# Recognizing a helical face and its tail: a nanobody against sigma-70 region 2

A binder for this site must cover greasy patches on a set of helices while accommodating the charged and polar groups scattered among them. It must also deal with a nearby tail that ends in histidine and phenylalanine. The target is a Roseburia protein containing an RNA polymerase sigma-70 region 2 domain, and the sequence used may be just one domain of it.

Target sequence: MDKHEFEQFVTEHGKDILRFCRMNAGSTERGNELYQDTMVKLLEKQKKLDAAQNIKSYAMQTAILLWKARKIRRRNRHF

Starting nanobody: QVQLVESGGGLVQAGGSLRLSCAASGFTGFVLGGGWYRQAPGKEREFVAAIDWGIDVPYYADSVKGRFTISRDNAKNTVYLQMNSLKPEDTAVYYCAVRVYDSDGGPTAKDYWGQGTQVTVSS

The two are predicted to dock like this:
């Protein structure tokens, strides 16, 4: 997935993924942090992302996995 | 090398407005988010506003809600802070921070900070 394709994906689905992250994290602040971590992970795992048949579902699954691991790692709380 | 260019600070009377800009360059990849922090003399740096890249979902510190508006321009890799209804307590050095995924710099994102711009609000 190139830069333009990633920007298009975020424009089309980013708000849904953010909403999902906020629901799973239980607060706006923690949900925003989870969303950011999810987007970074998608960029790091581009080969898996490119192979996924449903990129939005893959992103949400990634967010769930990151949330379960979150209490071991601290992230930028603001964005 | 990632570079941040901040502009738009200065002196303004209470009730006035200023618009801060922070332009990021010198990378291959994406700006993933941006925000503004401020530090008044003798105080800890505090959060002001942040916005995510690719969606226009901002969030704000309670002290600036309704008066400040954060926005972005993805084509210019720039984050803006529109500051309206300024109060003397808004006087501080304002720092831009951006999170950049630099595809040439490894598989991680990093936070970069501007040098700060002074905002002074007189009564």
């Amino acid at each position: 997935m190139d830069k333009h394709e990633f920007e298009q994906f975020v424009t089309e689905h980013g708000k849904d993924i953010l909403r999902f992250c906020r629901m799973n994290a239980g607060s706006t602040e923690r949900g925003n942090e989870l969303y950011q971590d999810t987007m970074v992970k998608l960029l790091e795992k581009q080969k898996k992302l490119d192979a996924a048949q449903n990129i939005k579902s893959y992103a949400m699954q990634t967010a769930i996995l990151l949330w379960k691991a979150r209490k071991i790692r601290r992230r930028n709380r603001h964005f | 090398q990632v570079q941040l260019v901040e502009s738009g600070g200065g002196l303004v009377q209470a009730g006035g407005s200023l618009r801060l800009s922070c332009a990021a360059s010198g990378f291959t990849g994406f700006v993933l988010g941006g925000g503004w922090y401020r530090q008044a003399p003798g105080k800890e740096r505090e959060f002001v506003a942040a916005i995510d890249w690719g969606i226009d979902v901002p969030y704000y510190a309670d002290s600036v809600k309704g008066r400040f508006t954060i926005s972005r321009d993805n084509a210019k890799n720039t984050v803006y802070l529109q500051m309206n209804s300024l109060k003397p307590e808004d006087t501080a050095v304002y720092y831009c921070a951006v999170r950049v995924y630099d595809s040439d710099g490894g598989p991680t994102a990093k936070d970069y900070w501007g040098q700060g711009t002074q905002v002074t609000v007189s009564s």

Numbering is sequential along each chain and follows no antibody scheme. All structures and binding effects described here are predictions, and none has been measured.

In the starting model, the nanobody's first binding loop, CDR1, lies against target Phe6 and Leu43, CDR2 reaches Leu18 and Tyr35, and CDR3 meets Val40 and Leu43. Framework residues join CDR2 and CDR3 around the target's tail, His78 and Phe79. Each trial makes one or more swaps in the current lead, the best nanobody so far, and is judged against it.

## Trial 1: Y101F

Y101F, in CDR3, is predicted to be neutral, and the starting design remains the lead. Phenylalanine rests on target Leu43 just as tyrosine does. The swap removes only a hydroxyl, so the ring appears to be the useful part of this side chain.

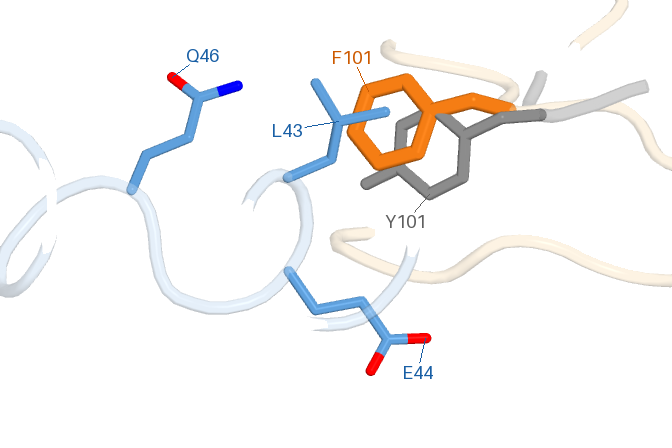
Y101F beside target Leu43, Glu44 and Gln46, with the old side chain in gray, the new one in orange and target residues in blue. Each close-up shows one of several predicted models, with close polar atoms joined by dashes; the text follows the consensus of the predictions, so the two can differ.

## Trial 2: Y101W/D111S

The CDR3 pair Y101W/D111S gives a poorer predicted binder and is dropped. In the lead, Tyr101 lies on target Leu43, while Asp111 only grazes target Phe79. The variant cannot be placed reliably on the target. The larger ring may fit badly, or the lost carboxylate may matter to the loop, but the two effects cannot be separated.

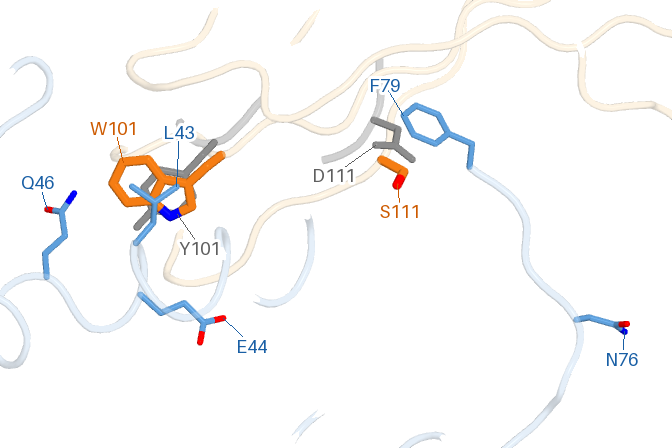
Y101W/D111S with target Leu43, Glu44, Gln46, Asn76 and Phe79.

## Trial 3: G33P

G33P, in CDR1, is predicted to diminish binding, so the glycine stays. Gly33 makes only glancing contact with target Gln36 and Phe79, and the proline variant has no dependable binding geometry. Proline restricts the backbone and removes its amide hydrogen, either of which could disturb the loop.

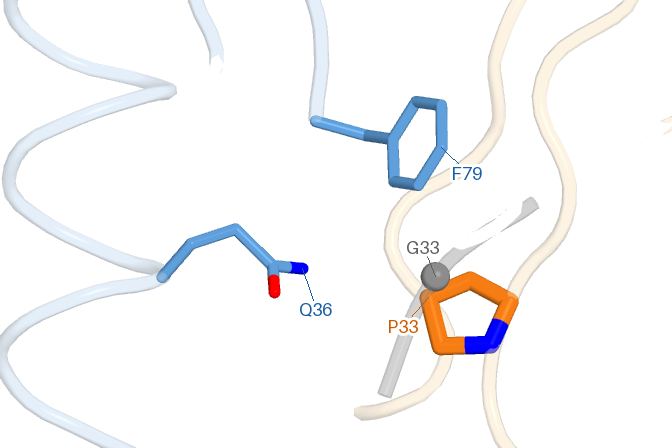
G33P laid onto the earlier design's pose, near target Gln36 and Phe79.

## Trial 4: F30D

F30D is predicted to be deleterious and is not kept. Phe30 of CDR1 lies against target Lys3, Phe6, Glu7 and Leu43, whereas the aspartate variant finds no convincing pose. A small carboxylate probably cannot replace a ring on the nonpolar surfaces of Phe6 and Leu43, and Glu7 may repel it even with Lys3 nearby.

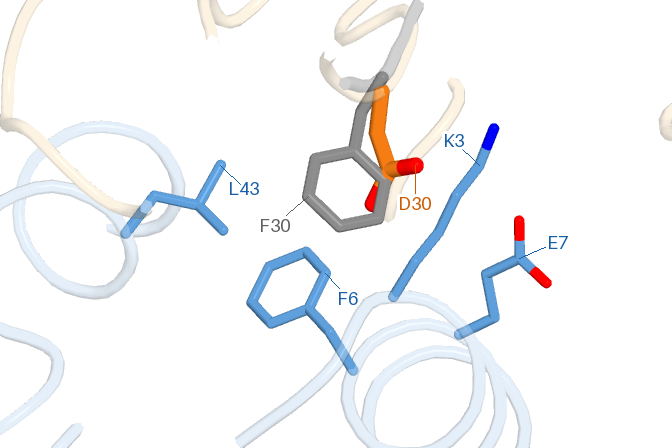
F30D superimposed on the earlier pose, with target Lys3, Phe6, Glu7 and Leu43.

## Trial 5: V57Y

With V57Y in CDR2, predicted binding is about the same and the lead is unchanged. Valine sits on target Leu18, but tyrosine merely brushes target Arg22. Binder Tyr37 also loses contact with target Phe79, binder Ile55 leaves target Tyr35, and the salt bridge from binder Arg99 to target Asp37 disappears. The contacts do not explain why these losses cost so little.

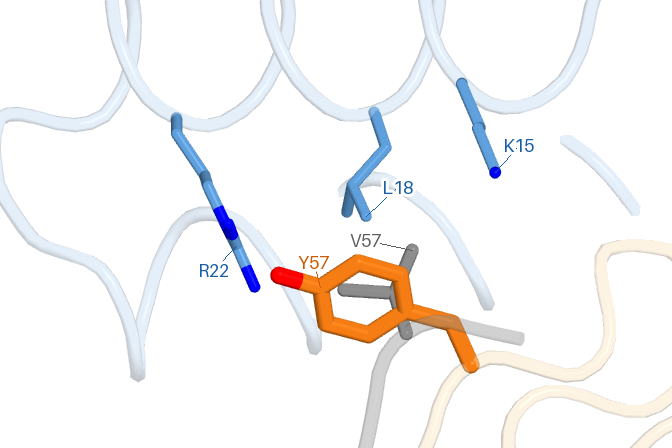
V57Y near target Lys15, Leu18 and Arg22.

## Trial 6: L32Y/D52N

L32Y/D52N is inferior by the computed score and is set aside. Leu32 of CDR1 touches target Leu43 and hydrogen-bonds through its backbone to target Gln36. Asp52 of CDR2 also bonds to Gln36 and lies against target Tyr35. The variant's placement is uncertain. Both partners of Gln36 change at once, one growing and the other losing its charge, so this trial cannot assign the blame.

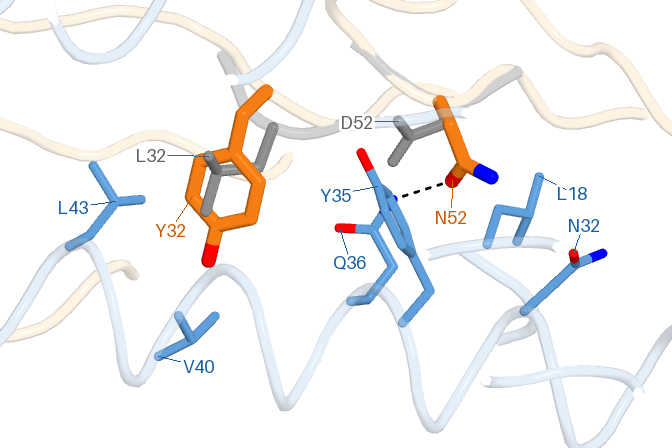
L32Y/D52N with target Leu18, Asn32, Tyr35, Gln36, Val40 and Leu43.

## Trial 7: I55K

The I55K variant is predicted to bind worse, and isoleucine is retained. This CDR2 residue nestles among target Val10, Gly14, Lys15, Leu18 and Tyr35. With lysine, no trustworthy complex emerges. The swap likely trades a well-fitted, branched hydrocarbon for a charge that is costly to bury, especially near Lys15.

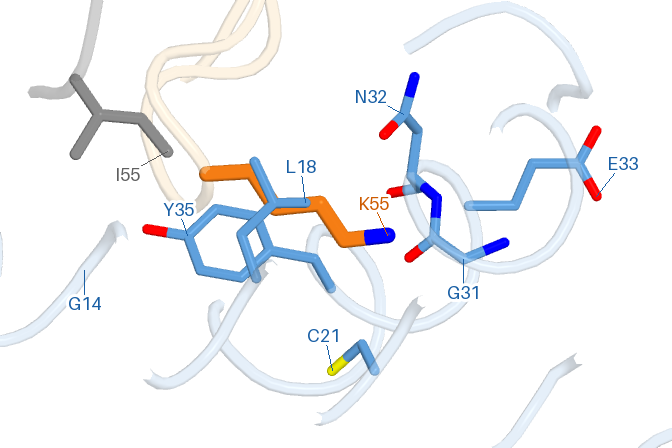
I55K placed on the earlier pose, with target residues including Gly14, Leu18 and Tyr35.

## Trial 8: G33D

G33D makes a poorer predicted binder and is discarded. Glycine scarcely reaches target Gln36 and Phe79, and aspartate leaves the binding mode unresolved. A carboxylate beside the Phe79 ring would plausibly have to shed water without finding adequate polar partners.

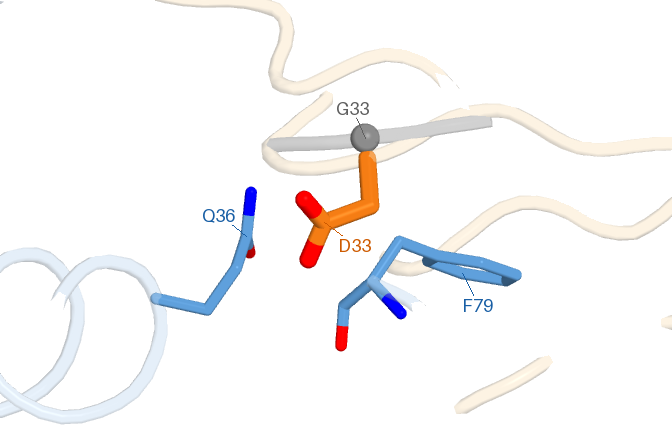
G33D overlaid on the earlier pose beside target Gln36 and Phe79.

## Trial 9: L32I

L32I leaves predicted binding essentially unchanged and is not adopted. Isoleucine preserves the contact with target Leu43 and the backbone bond to Gln36, and it also reaches target Phe6. Binder Asn74 gains a hydrogen bond to target Glu7, and binder Tyr101 gains one to the Leu43 backbone, while the backbone bond from binder Gly29 to target Lys3 is lost. Either aliphatic isomer seems to suit this spot.

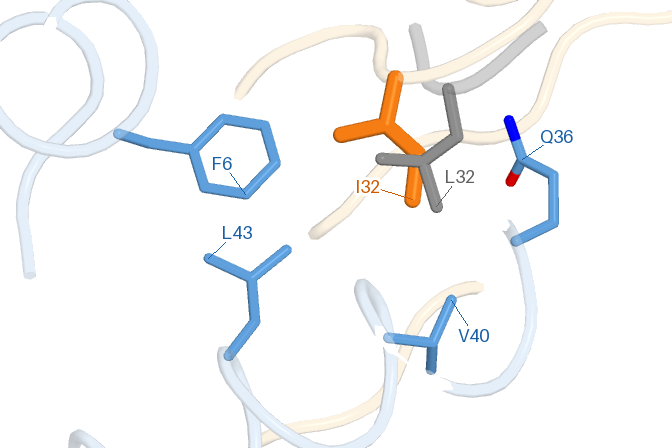
L32I among target Phe6, Gln36, Val40 and Leu43.

## Trial 10: Y101D

Y101D is predicted to diminish binding, so Tyr101 remains. The ring that covers target Leu43 is gone, and the variant has no well-defined pose. Since phenylalanine is tolerated here, the likely cause is lost nonpolar surface, perhaps compounded by a negative charge near target Glu44.

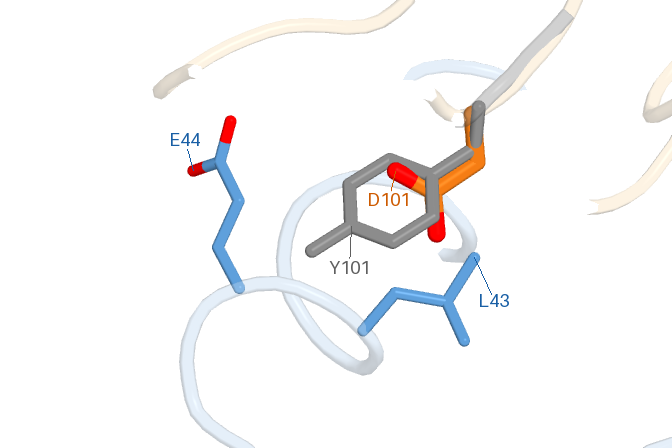
Y101D set on the earlier pose, next to target Leu43 and Glu44.

## Trial 11: G33K/Y101D

G33K/Y101D is also predicted to bind worse and is rejected. It puts a positive charge where glycine skims target Gln36 and Phe79, and it removes the ring from target Leu43. No reliable pose results. Y101D is unfavorable alone, so the trial shows only that Lys33 does not rescue it.

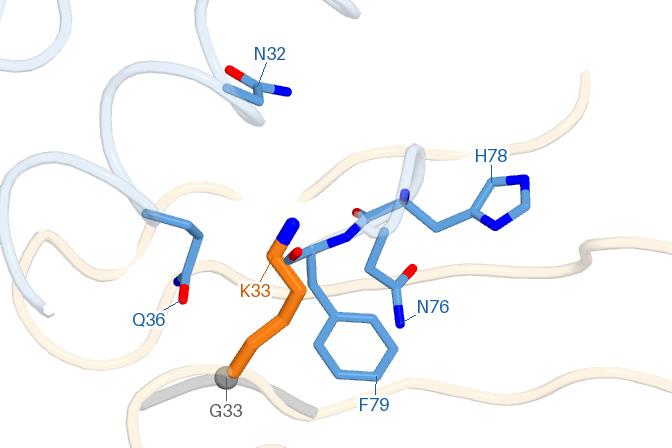
G33K laid onto the earlier pose, with target Asn32, Gln36, Asn76, His78 and Phe79.

## Trial 12: L32Y

On its own, L32Y is predicted to be deleterious, and the lead stands. Leucine's contacts with target Gln36 and Leu43 give way to an uncertain complex. Given that isoleucine is tolerated, the long, rigid tyrosine probably fits poorly here. This swap could account for the result of trial 6, leaving the effect of D52N unknown.

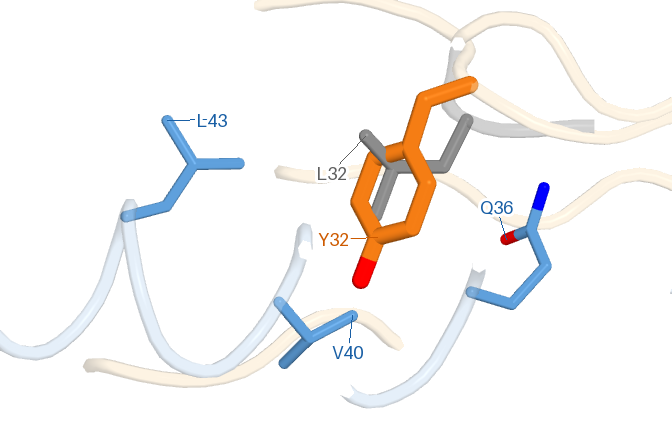
L32Y superimposed on the earlier pose near target Gln36, Val40 and Leu43.

## Trial 13: F30W

F30W is predicted to boost binding and becomes the current lead. Tryptophan meets the same target residues as phenylalanine: Lys3, Phe6, Glu7 and Leu43. Elsewhere, binder Tyr101 extends onto target Val40 and Glu44, and binder Arg99 forms a hydrogen bond to target Gln36. Binder Gly29 loses its bond to Lys3, and binder Leu32 lets go of both Gln36 and Leu43. The broader ring may cover the patch more fully, or the benefit may come from the resettling of CDR3.

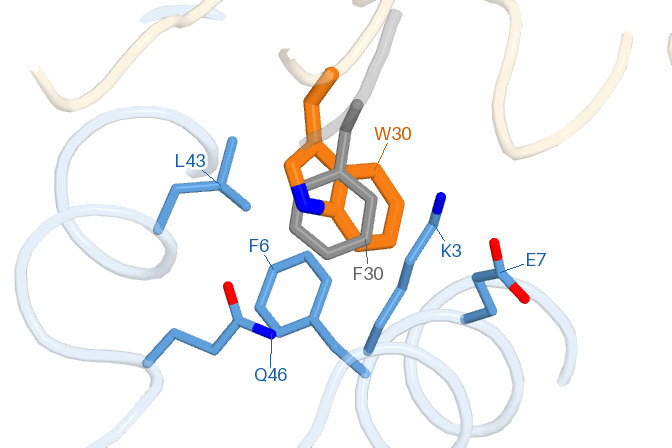
F30W with target Lys3, Phe6, Glu7, Leu43 and Gln46.

## Trial 14: G33V/V98M

G33V/V98M is predicted to be neutral against the Trp30 lead, and neither swap is kept. Val33 makes real contact with target Phe79, while position 98 in CDR3 hardly reaches that ring as either valine or methionine. Binder Asp52 gains a hydrogen bond to target Gln36. Binder Tyr59 gains one to target Arg22 but loses target Asn32 and its bond to the Phe79 backbone, and binder Val57 leaves target Leu18. The gains and losses may simply cancel.

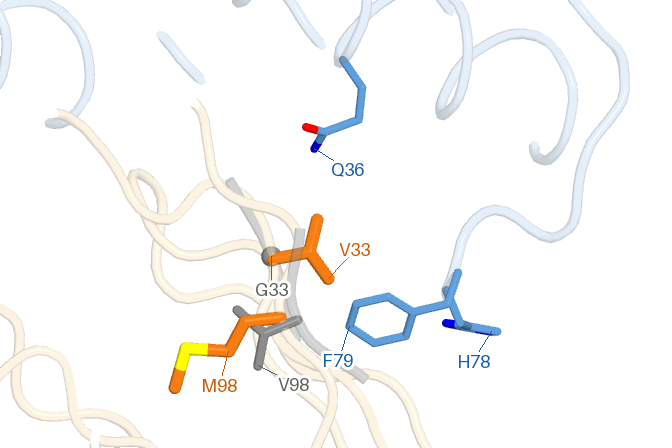
G33V/V98M near target Gln36, His78 and Phe79.

## Trial 15: G33L

G33L yields a better predicted binder and is carried forward alongside Trp30. Leucine lies against both target Gln36 and Phe79, where glycine only skims the ring. Binder Asp52 gains its bond to Gln36, while the hydrogen bonds from binder Arg99 to Gln36 and from binder Tyr59 to the Phe79 backbone are lost.

The position seems to offer a space that leucine can fill without aspartate's charge or proline's backbone constraint, although those two were tried in an earlier lead. Valine reaches only Phe79, but its pairing with V98M blurs that comparison.

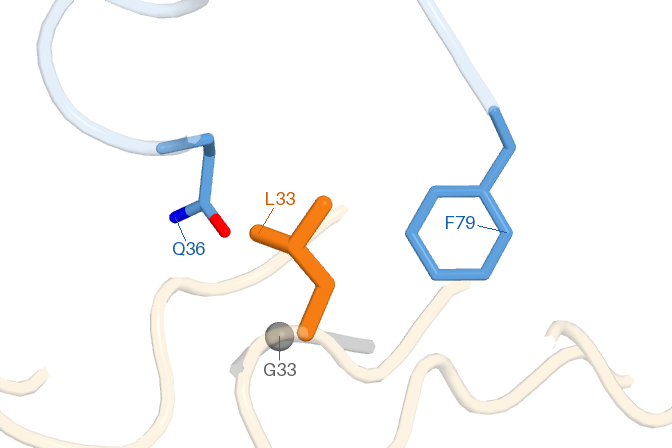
G33L beside target Gln36 and Phe79.

## Trial 16: Y101D

In the Trp30/Leu33 lead, Y101D is predicted to bind far worse and is again rejected. Tyr101 now spans target Val40, Leu43 and Glu44, and without it the nanobody has no credible placement. The penalty is larger than in trial 10, plausibly because the ring now covers more of the helix. Repulsion between aspartate and Glu44 may add to it.

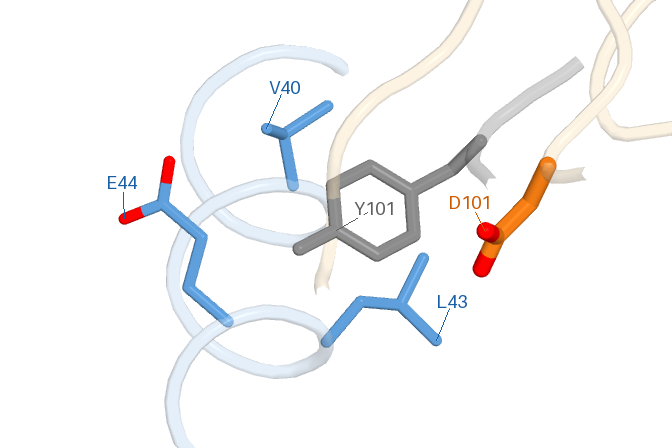
Y101D overlaid on the earlier pose, with target Val40, Leu43 and Glu44.

## Trial 17: W30Y/D111T

W30Y/D111T is superior by the computed score and takes over as the lead, with Leu33 retained. Tyr30 holds on to target Phe6 and Leu43 but gives up Lys3 and Glu7. Thr111 settles against target Phe79, whereas Asp111 has no stable target contact. An uncharged, methyl-bearing side chain may be a better neighbor for that ring, but neither swap is tested alone, so the credit belongs to the pair.

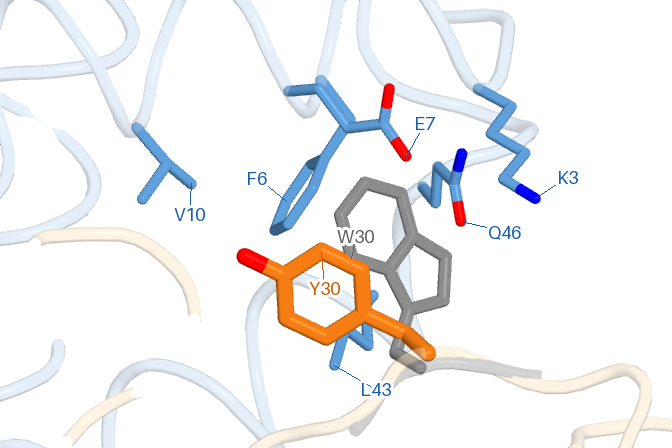
W30Y with target Lys3, Phe6, Glu7, Val10, Leu43 and Gln46.

## Trial 18: V98S

V98S is predicted to diminish binding, and Val98 stays. Both side chains make only marginal contact with target Phe79, so the contacts do not explain the loss. Valine, and perhaps the methionine of trial 14, may support the base of CDR3 in a way that small, polar serine cannot.

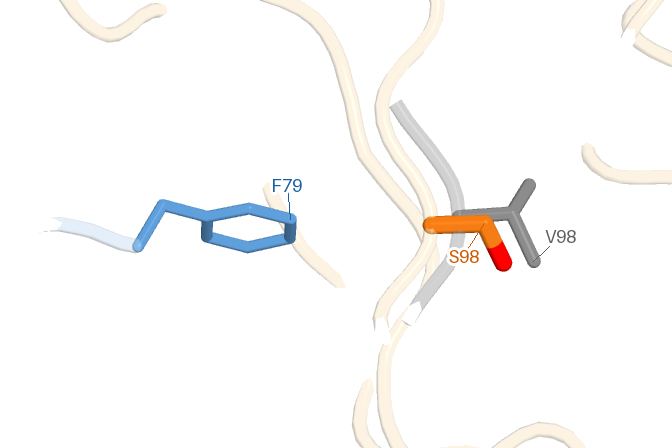
V98S near target Phe79.

## What the target asks of a binder

The best design is the lead from trial 17, which differs from the start by F30Y/G33L/D111T. It is predicted to bind far better than the starting nanobody, and its interface is modelled with confidence.

Final nanobody: QVQLVESGGGLVQAGGSLRLSCAASGFTGYVLLGGWYRQAPGKEREFVAAIDWGIDVPYYADSVKGRFTISRDNAKNTVYLQMNSLKPEDTAVYYCAVRVYDSDGGPTAKTYWGQGTQVTVSS

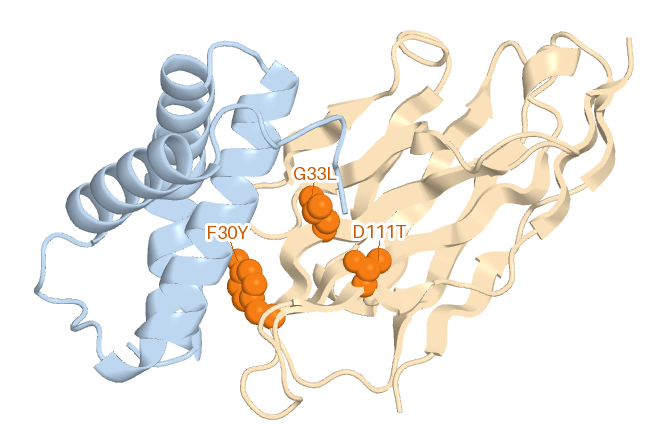
The whole final complex, with the target in pale blue, the binder in pale orange and the side chains that differ from the start as orange spheres.

On the helices, the predictions favor three nonpolar anchors. Binder position 30 takes an aromatic ring against target Phe6 and Leu43. Position 101 takes a ring over target Val40, Leu43 and Glu44, with tyrosine and phenylalanine comparable in the starting design. Ile55 supplies a branched hydrocarbon among target Val10, Gly14, Lys15, Leu18 and Tyr35.

At the tail, the predictions favor enclosing target Phe79. Binder Leu33, the one swap shown to help there by itself, spans that ring and target Gln36. Binder Tyr37, Ala50, Ala97, Arg99 and Thr111 complete the enclosure, and Phe47 meets target His78. Phe79 ends the sequence used here, so its surroundings could differ in a longer protein.

Around these anchors, binder Asp52 hydrogen-bonds to target Gln36, Val57 touches Lys15 and Leu18, Tyr59 touches Asn32, and Thr108 touches Glu44. Hydrogen bonds come and go without tracking the outcomes, so the predictions appear to reward nonpolar fit more consistently. They favor keeping an aliphatic residue at binder position 32 and valine at 98. They disfavor aspartate at 30, 33 or 101, lysine at 55, proline at 33, tyrosine at 32 and serine at 98.